# A nanobody against a bacterial YciI family protein, position by position

An arginine on a helix of the target, a bacterial YciI family protein, was the landmark of this site: the starting nanobody met it with a salt bridge, a hydrogen bond and nonpolar packing. All structures and binding effects described here, however plausible, were computed rather than measured.

Target sequence: MYLIDISIKSSDLSEAEQAKQLDAHRAWFAKYFQQGNFLLLGPYLDKARAGVIIAQADSREQLEQILAEDIYYPDLADYQIREFKAAMVAENIQQFQGA

Starting nanobody: EVQLVESGGGLVQPGGSLRLSCAASGFDFDIYGMSWVRQAPGKGLEWIGRIFIFGGTYYNPSLKSLVTISRDNSKNTLYLQMNSLRAEDTATYYCARDDDLFFQPADGPLDGLDYWGQGTTVTVSS

Here is the predicted structure of the unmutated complex.
């Protein structure tokens, strides 16, 4: 499994153009959440324009293909990726949606 | 342009039920969370709850037993079902687009509501 830390960089684009980028970014999250690659995601509450994804993919190469579909990839956001083993998973994790 | 139009308000007796609708246009409804908010006459804004893009909900704990939020993405419509209405539920009810993927720090449940409808009035009276 993968932890993905995303920080969107400052931009000189107009507000309208930035809003279009953010909509493409939302559509990317929704697509890969529906496909089962993104398992848990959301914005940080203590850092603007940044968020976390818990993801699964068959390989690091597949994960990079998924990231390449994000409008900010590769240079308009910082992507930090760590592979990890899900050693413990709580049965009640879904109770925390929106918490 | 983003437009949100509430409907379904009106006069209802205490103990009654009402379903409000919010018609959305000018944006991709499927990729945004949505919230309901109300304002009683002479009072501040009270957040009712939100619905995420895939239908999960989170409610104001004081209202959780009285309300149900749902959405129909095929109709670009948000719903608020209210039951067991009391006189204190008399208010103007607003739908708002909820930027649930907004990366700025949240300062409460009203933070991140970027576009609001004009509201629909519910009056609970005998």
């Amino acid at each position: 499994m993968y932890l993905i830390d995303i920080s969107i960089k400052s931009s000189d684009l107009s507000e309208a153009e930035q809003a279009k980028q953010l909509d493409a970014h939302r559509a990317w999250f929704a697509k890969y959440f529906q496909q089962g690659n993104f398992l848990l995601l959301g914005p940080y509450l203590d850092k603007a324009r940044a968020g976390v994804i818990i993801a699964q993919a068959d390989s690091r190469e597949q994960l990079e293909q998924i990231l390449a579909e994000d409008i900010y990839y590769p240079d308009l956001a910082d992507y930090q990726i760590r592979e990890f083993k899900a050693a413990m998973v709580a049965e009640n994790i879904q109770q925390f949606q929106g918490a | 342009e983003v437009q949100l139009v509430e409907s379904g308000g009106g006069l209802v007796q205490p103990g009654g039920s009402l379903r409000l609708s919010c018609a959305a246009s000018g944006f991709d409804f499927d990729i945004y969370g949505m919230s309901w908010v109300r304002q009683a006459p002479g009072k501040g804004l009270e957040w009712i709850g939100r619905i995420f893009i895939f239908g999960g909900t989170y409610y104001n704990p004081s209202l959780k037993s009285l309300v149900t939020i749902s959405r129909d993405n095929s109709k670009n419509t948000l719903y608020l079902q209210m039951n067991s209405l009391r006189a204190e539920d008399t208010a103007t009810y607003y739908c708002a687009r909820d930027d649930d993927l907004f990366f700025q720090p949240a300062d409460g449940p009203l933070d991140g509501l970027d576009y609001w409808g004009q509201g629909t009035t519910v009056t609970v009276s005998s």

Numbering is sequential along each chain, not by an antibody scheme. The arginine was target Arg26, and its salt-bridge partner was binder Asp99. Each variant was built on and compared with the best design so far, called the template.

## The helix around Arg26

The first variant, Tyr32Glu/Leu101Asp, changed two loops. In CDR1, Tyr32 had packed against and hydrogen-bonded to target Asp23 and Arg26, while Leu101 in CDR3 lay against target Arg26 and Phe29. The pair greatly weakened predicted binding, and no reliable complex emerged. Acids might seem natural partners for an arginine, but these probably cost packing and put charge beside target Asp23 and Phe29. Their shares of the loss could not be separated.

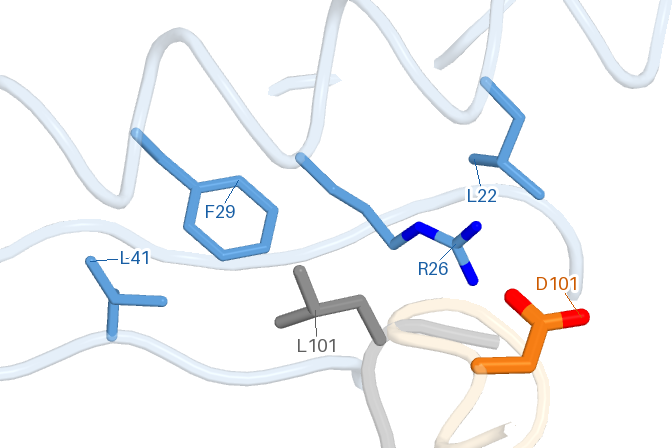
Leu101Asp beside target Leu22, Arg26, Phe29 and Leu41, with the old side chain gray, the new one orange and target residues blue. These views use one predicted model apiece and draw its polar contacts as dashes; the description keeps to bonds found in a majority of the models.

Tyr32Gln replaced the same tyrosine alone, with a neutral amide. There was reason to expect much weaker binding, and the nanobody could not be placed with confidence. Glutamine can form hydrogen bonds too, so the ring's reach and flat surface probably mattered.

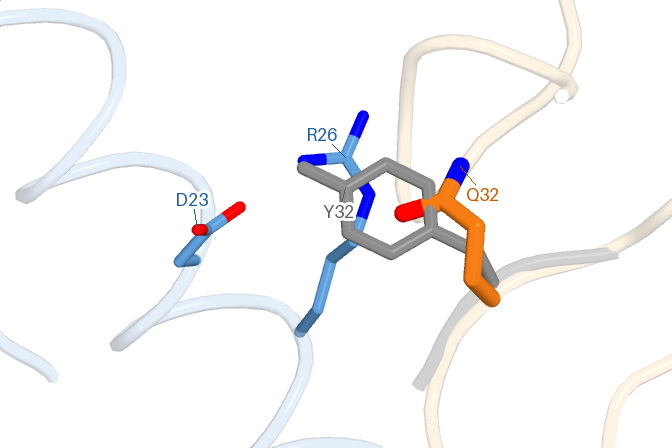
Tyr32Gln, laid onto the earlier design's pose, with target Asp23 and Arg26.

## CDR2 and the target's tail

Phe52Glu removed a CDR2 ring that rested on target Gln97 and Gly98, near the C terminus. With it, the binder was predicted to bind far less avidly. No convincing pose remained, perhaps because a carboxylate prefers water to lying against a peptide backbone.

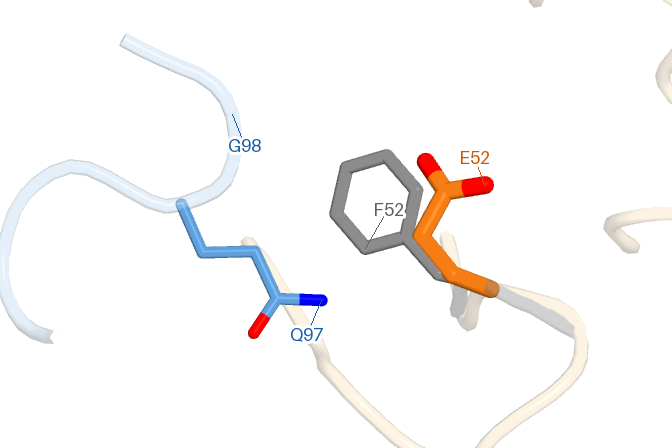
Phe52Glu with target Gln97 and Gly98.

Tyr58Asn shortened a CDR2 side chain that only grazed the same two target residues. The modelled complex was likely tighter, and this variant became the template. Asn58 merely brushed target Gly98, so the contacts did not explain the gain.

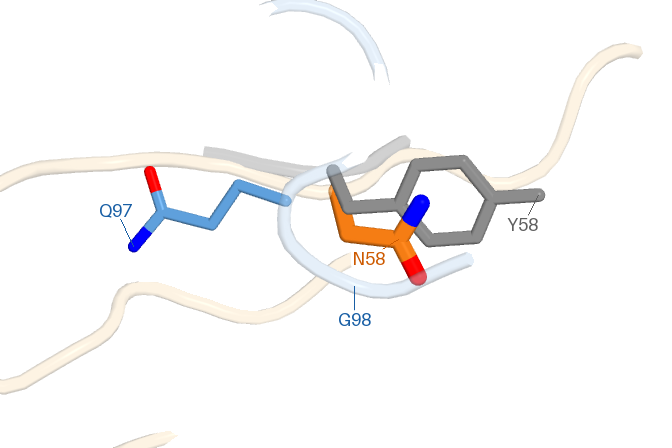
Tyr58Asn with target Gln97 and Gly98.

## Packing on the helix and the tail

Next came Ile31Asp in CDR1, where isoleucine had lain across target Asp23, Arg26 and Ala27. Computed binding was sharply diminished, with no dependable pose. Lost nonpolar contact and repulsion from target Asp23 were both plausible causes.

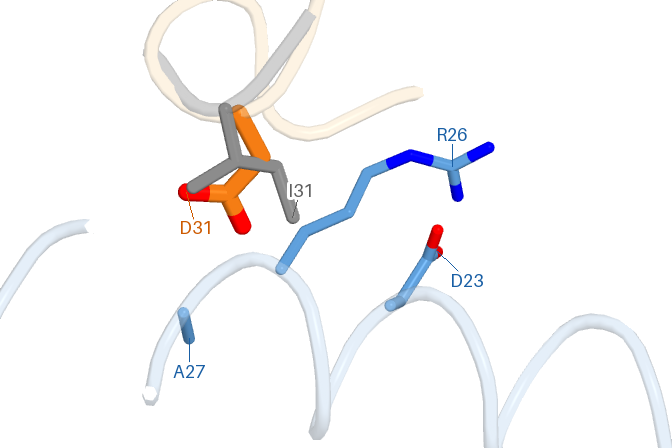
Ile31Asp, laid onto the earlier design's pose, with target Asp23, Arg26 and Ala27.

Ile31Leu offered that helical patch an isomer of the original side chain. It was about neutral for predicted affinity, and the template kept isoleucine. Leucine reached the same three target residues, although binder Phe102 lost its contact with target Phe29. Aliphatic character and size seemed to matter more than branching.

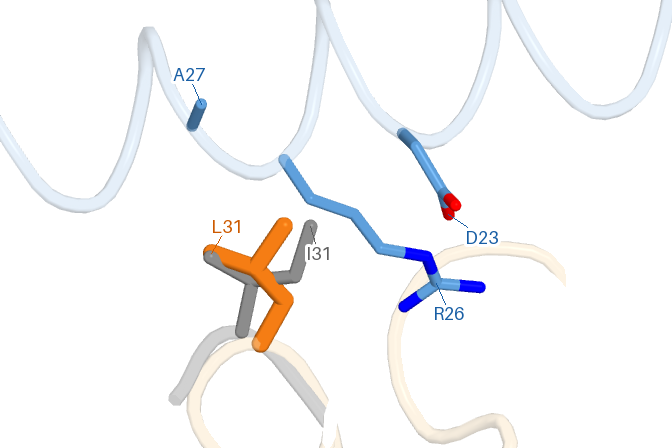
Ile31Leu with target Asp23, Arg26 and Ala27.

Phe52Leu exchanged the ring on target Gln97 and Gly98 for a smaller hydrophobic group. It weakened modelled binding. Leucine hardly reached either residue, and binder Tyr32 lost its hydrogen bond to target Arg26. Hydrophobicity alone was apparently not enough at the tail.

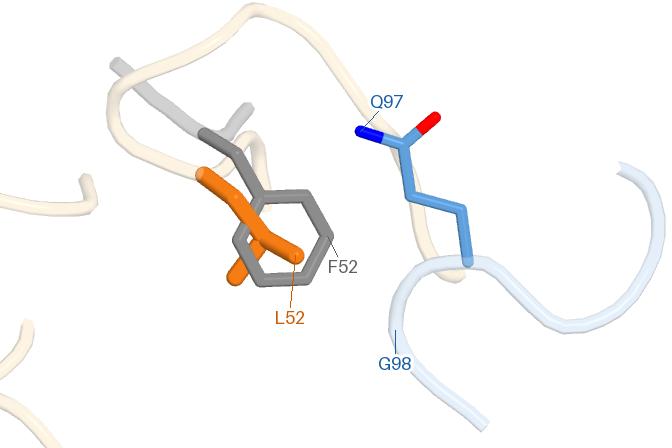
Phe52Leu with target Gln97 and Gly98.

Ile31Tyr put an aromatic ring where isoleucine met target Asp23, Arg26 and Ala27. Binding was expected to be much weaker, and no trustworthy arrangement was found. Taken with the aspartate and leucine results, this suggested room for a medium nonpolar side chain and little more.

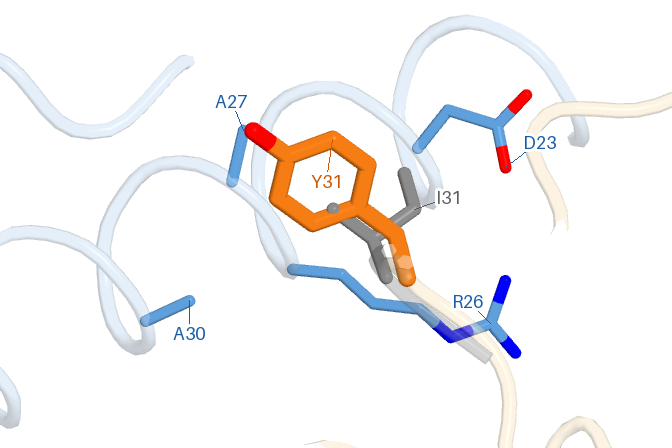
Ile31Tyr with target Asp23, Arg26, Ala27 and Ala30.

## CDR3 and the loop around target Leu45

Phe102Gly/Asp107Arg changed CDR3 in two places. Phe102 had leaned on target His25 and Phe29, whereas Asp107 had no lasting contact. With both replacements, the binder was predicted to bind more avidly, and the pair entered the template.

Arg107 lay against target Leu45 and hydrogen-bonded to its backbone, while Gly102 only skimmed target Leu22 and Arg26. Elsewhere, binder Asn58 gained a hydrogen bond to the backbone of target Gln97, and binder Phe103 recovered its packing on target Ile8. Arginine may have supplied an anchor while glycine let the loop settle, but neither replacement was tried alone.

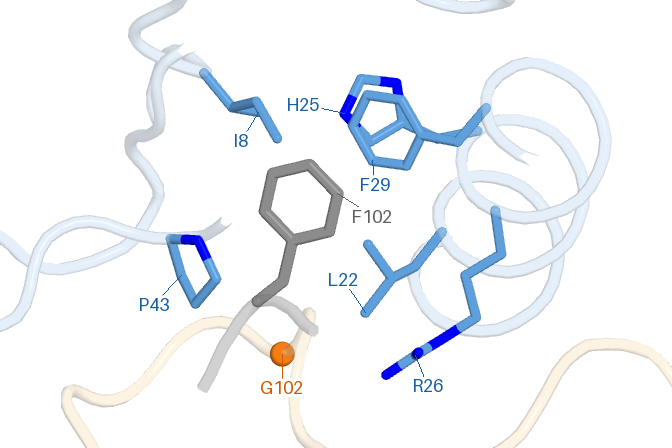
Phe102Gly with target Ile8, Leu22, His25, Arg26, Phe29 and Pro43.

Gln104Phe altered a CDR3 residue in glancing contact with target Ala48. The computed complex was likely no tighter or looser, so glutamine stayed. Phenylalanine engaged Ala48 just as lightly, although binder Leu101 picked up target Pro43. The position probably offered a ring little surface to cover.

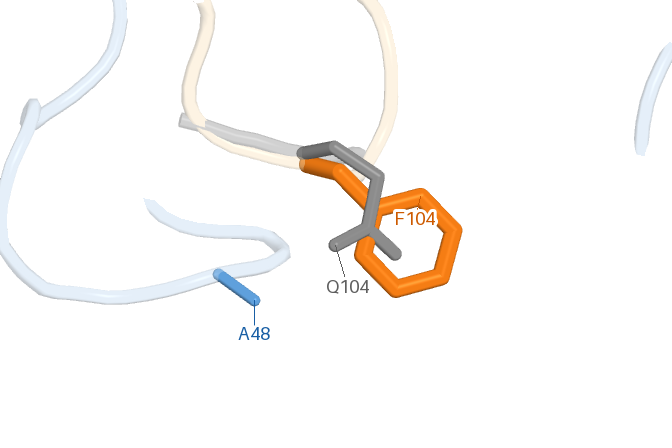
Gln104Phe with target Ala48.

## CDR2 between helix and tail

Ile53Phe enlarged the CDR2 residue seated on target Ala30. Predicted binding was greatly diminished, even though the ring touched both Ala30 and Phe33 of the target. The contacts did not account for this, though the extra bulk may have strained the loop's fit.

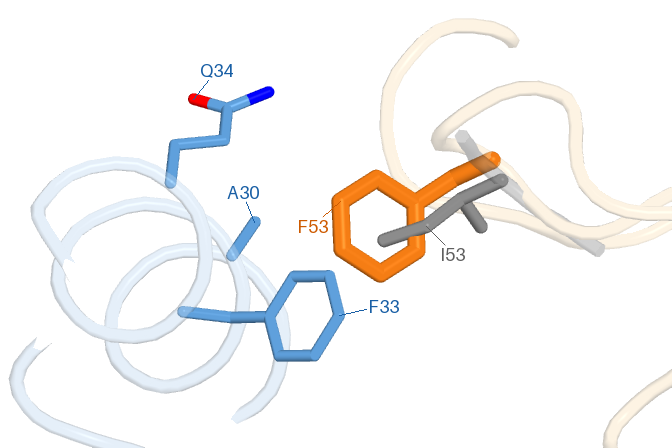
Ile53Phe with target Ala30, Phe33 and Gln34.

Phe52Tyr added a hydroxyl to the ring covering target Gln97 and Gly98. The replacement reduced computed affinity. Tyrosine kept Gln97 but gave up Gly98, and binder Asn58 lost its bond to the Gln97 backbone. Accommodating the hydroxyl probably shifted the tail relative to CDR2.

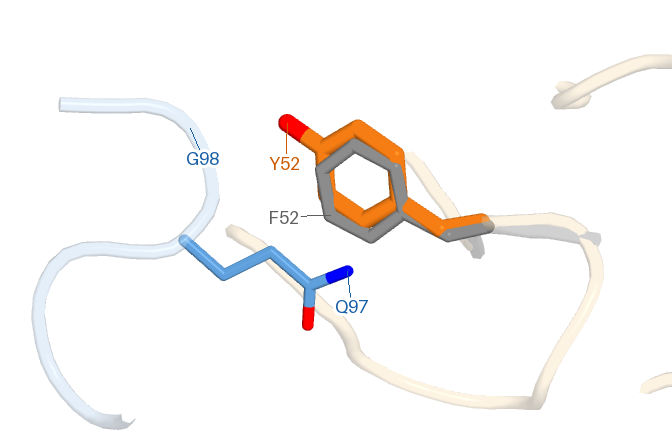
Phe52Tyr with target Gln97 and Gly98.

## Contacts with the target's backbone

Arg107Lys kept the positive charge of the residue that packed against target Leu45 and bonded to its backbone. It weakened predicted binding. Lysine lost the hydrogen bond and scarcely met Leu45, which suggested that arginine's longer reach and flat guanidinium group counted for more than charge.

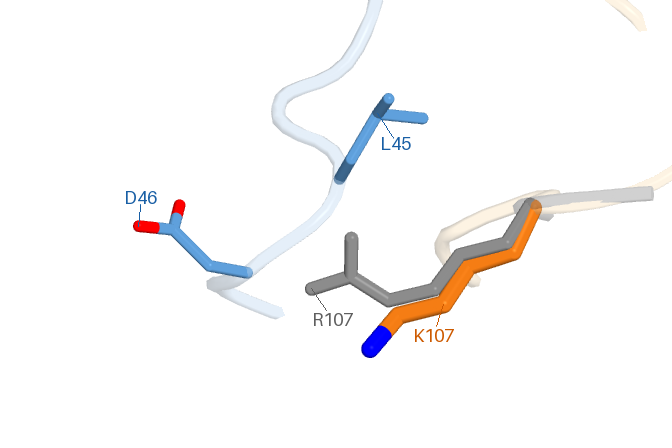
Arg107Lys with target Leu45 and Asp46.

Asn58Met/Leu101Val replaced the amide bonded to the backbone of target Gln97 and the leucine resting on target Phe29. There was reason to expect weaker binding. Met58 packed against target Gly98 without the hydrogen bond, and Val101 touched target Arg26 and Phe29. The missing bond, the shorter side chain at 101, or both could have been responsible.

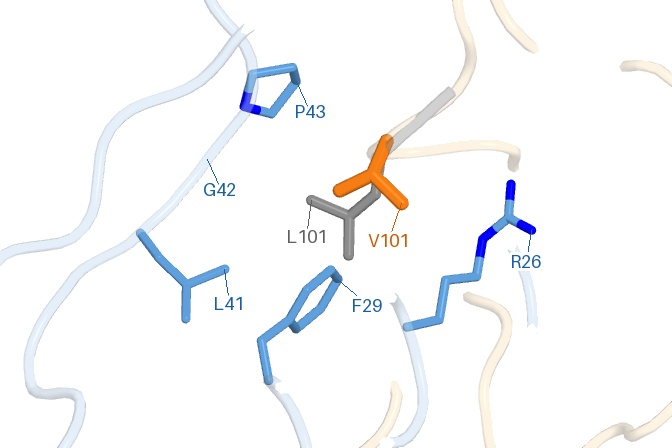
Leu101Val with target Arg26, Phe29, Leu41, Gly42 and Pro43.

## The helix's aromatic residues

Phe54Trp enlarged a CDR2 ring fitted against target Ala30, Phe33 and Gln34. With it, the binder was expected to bind far less avidly, and its position on the target became uncertain. The indole was probably too large for the space that phenylalanine occupied.

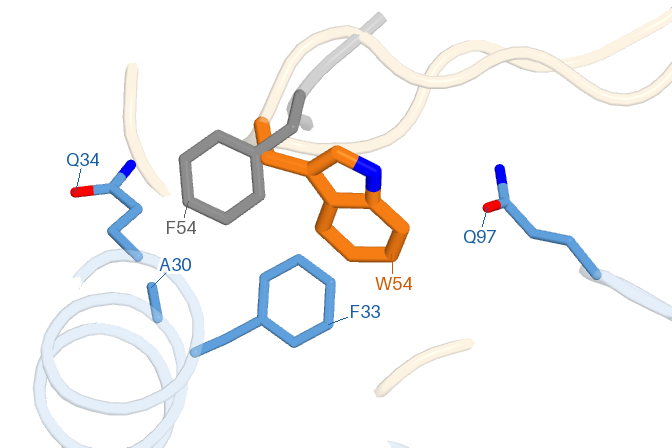
Phe54Trp with target Ala30, Phe33, Gln34 and Gln97.

Leu101Phe enlarged the CDR3 residue lying against target Phe29. The modelled complex was likely tighter, and the replacement was kept. Phe101 retained Phe29 and extended to Leu41, Gly42 and Pro43 on a target strand. The ring apparently filled a nonpolar recess between helix and strand, consistent with the poorer showing of the double variants carrying aspartate or valine here.

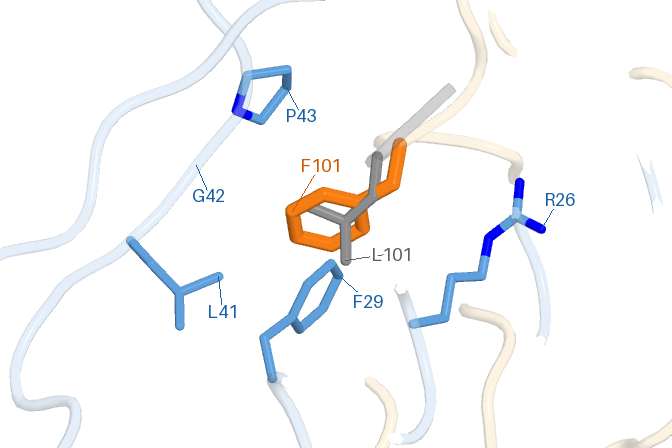
Leu101Phe with target Arg26, Phe29, Leu41, Gly42 and Pro43.

## The whole interface

The best design carried Tyr58Asn/Leu101Phe/Phe102Gly/Asp107Arg. Its interface was modelled with confidence, and its predicted binding was far better than that of the starting nanobody.

Final sequence: EVQLVESGGGLVQPGGSLRLSCAASGFDFDIYGMSWVRQAPGKGLEWIGRIFIFGGTNYNPSLKSLVTISRDNSKNTLYLQMNSLRAEDTATYYCARDDDFGFQPARGPLDGLDYWGQGTTVTVSS

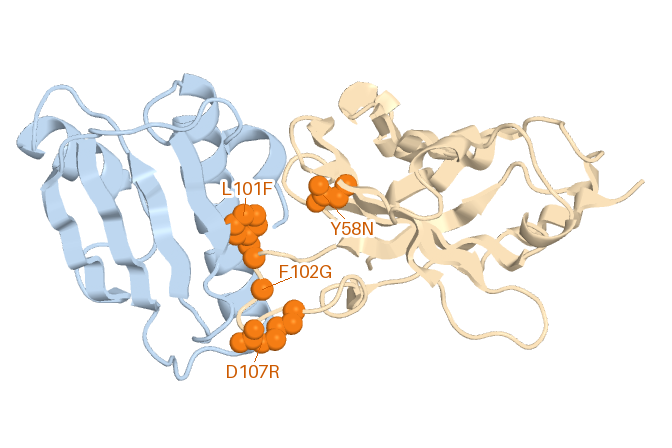
The final complex, with the target pale blue, the binder pale orange and side chains that differ from the start as orange spheres.

On the target's helix, the predictions favored a medium aliphatic residue at binder position 31, tyrosine at 32 for target Asp23 and Arg26, and the existing Ile53 and Phe54 around target Ala30. Phenylalanine at 101 bridged helix and strand. The target's tail preferred phenylalanine at 52 with asparagine at 58, and its Leu45 loop preferred arginine at 107, which arrived together with glycine at 102. Binder Asp99, Phe103 and Pro105 also carried contacts, including a backbone hydrogen bond from Phe103 to target Arg49, but were never varied.

The predictions argued against acids at the packing positions, larger aromatics at 31, 53 and 54, and even conservative replacements at 52 and 107. Added bulk was favored only at 101, where it reached further nonpolar surface.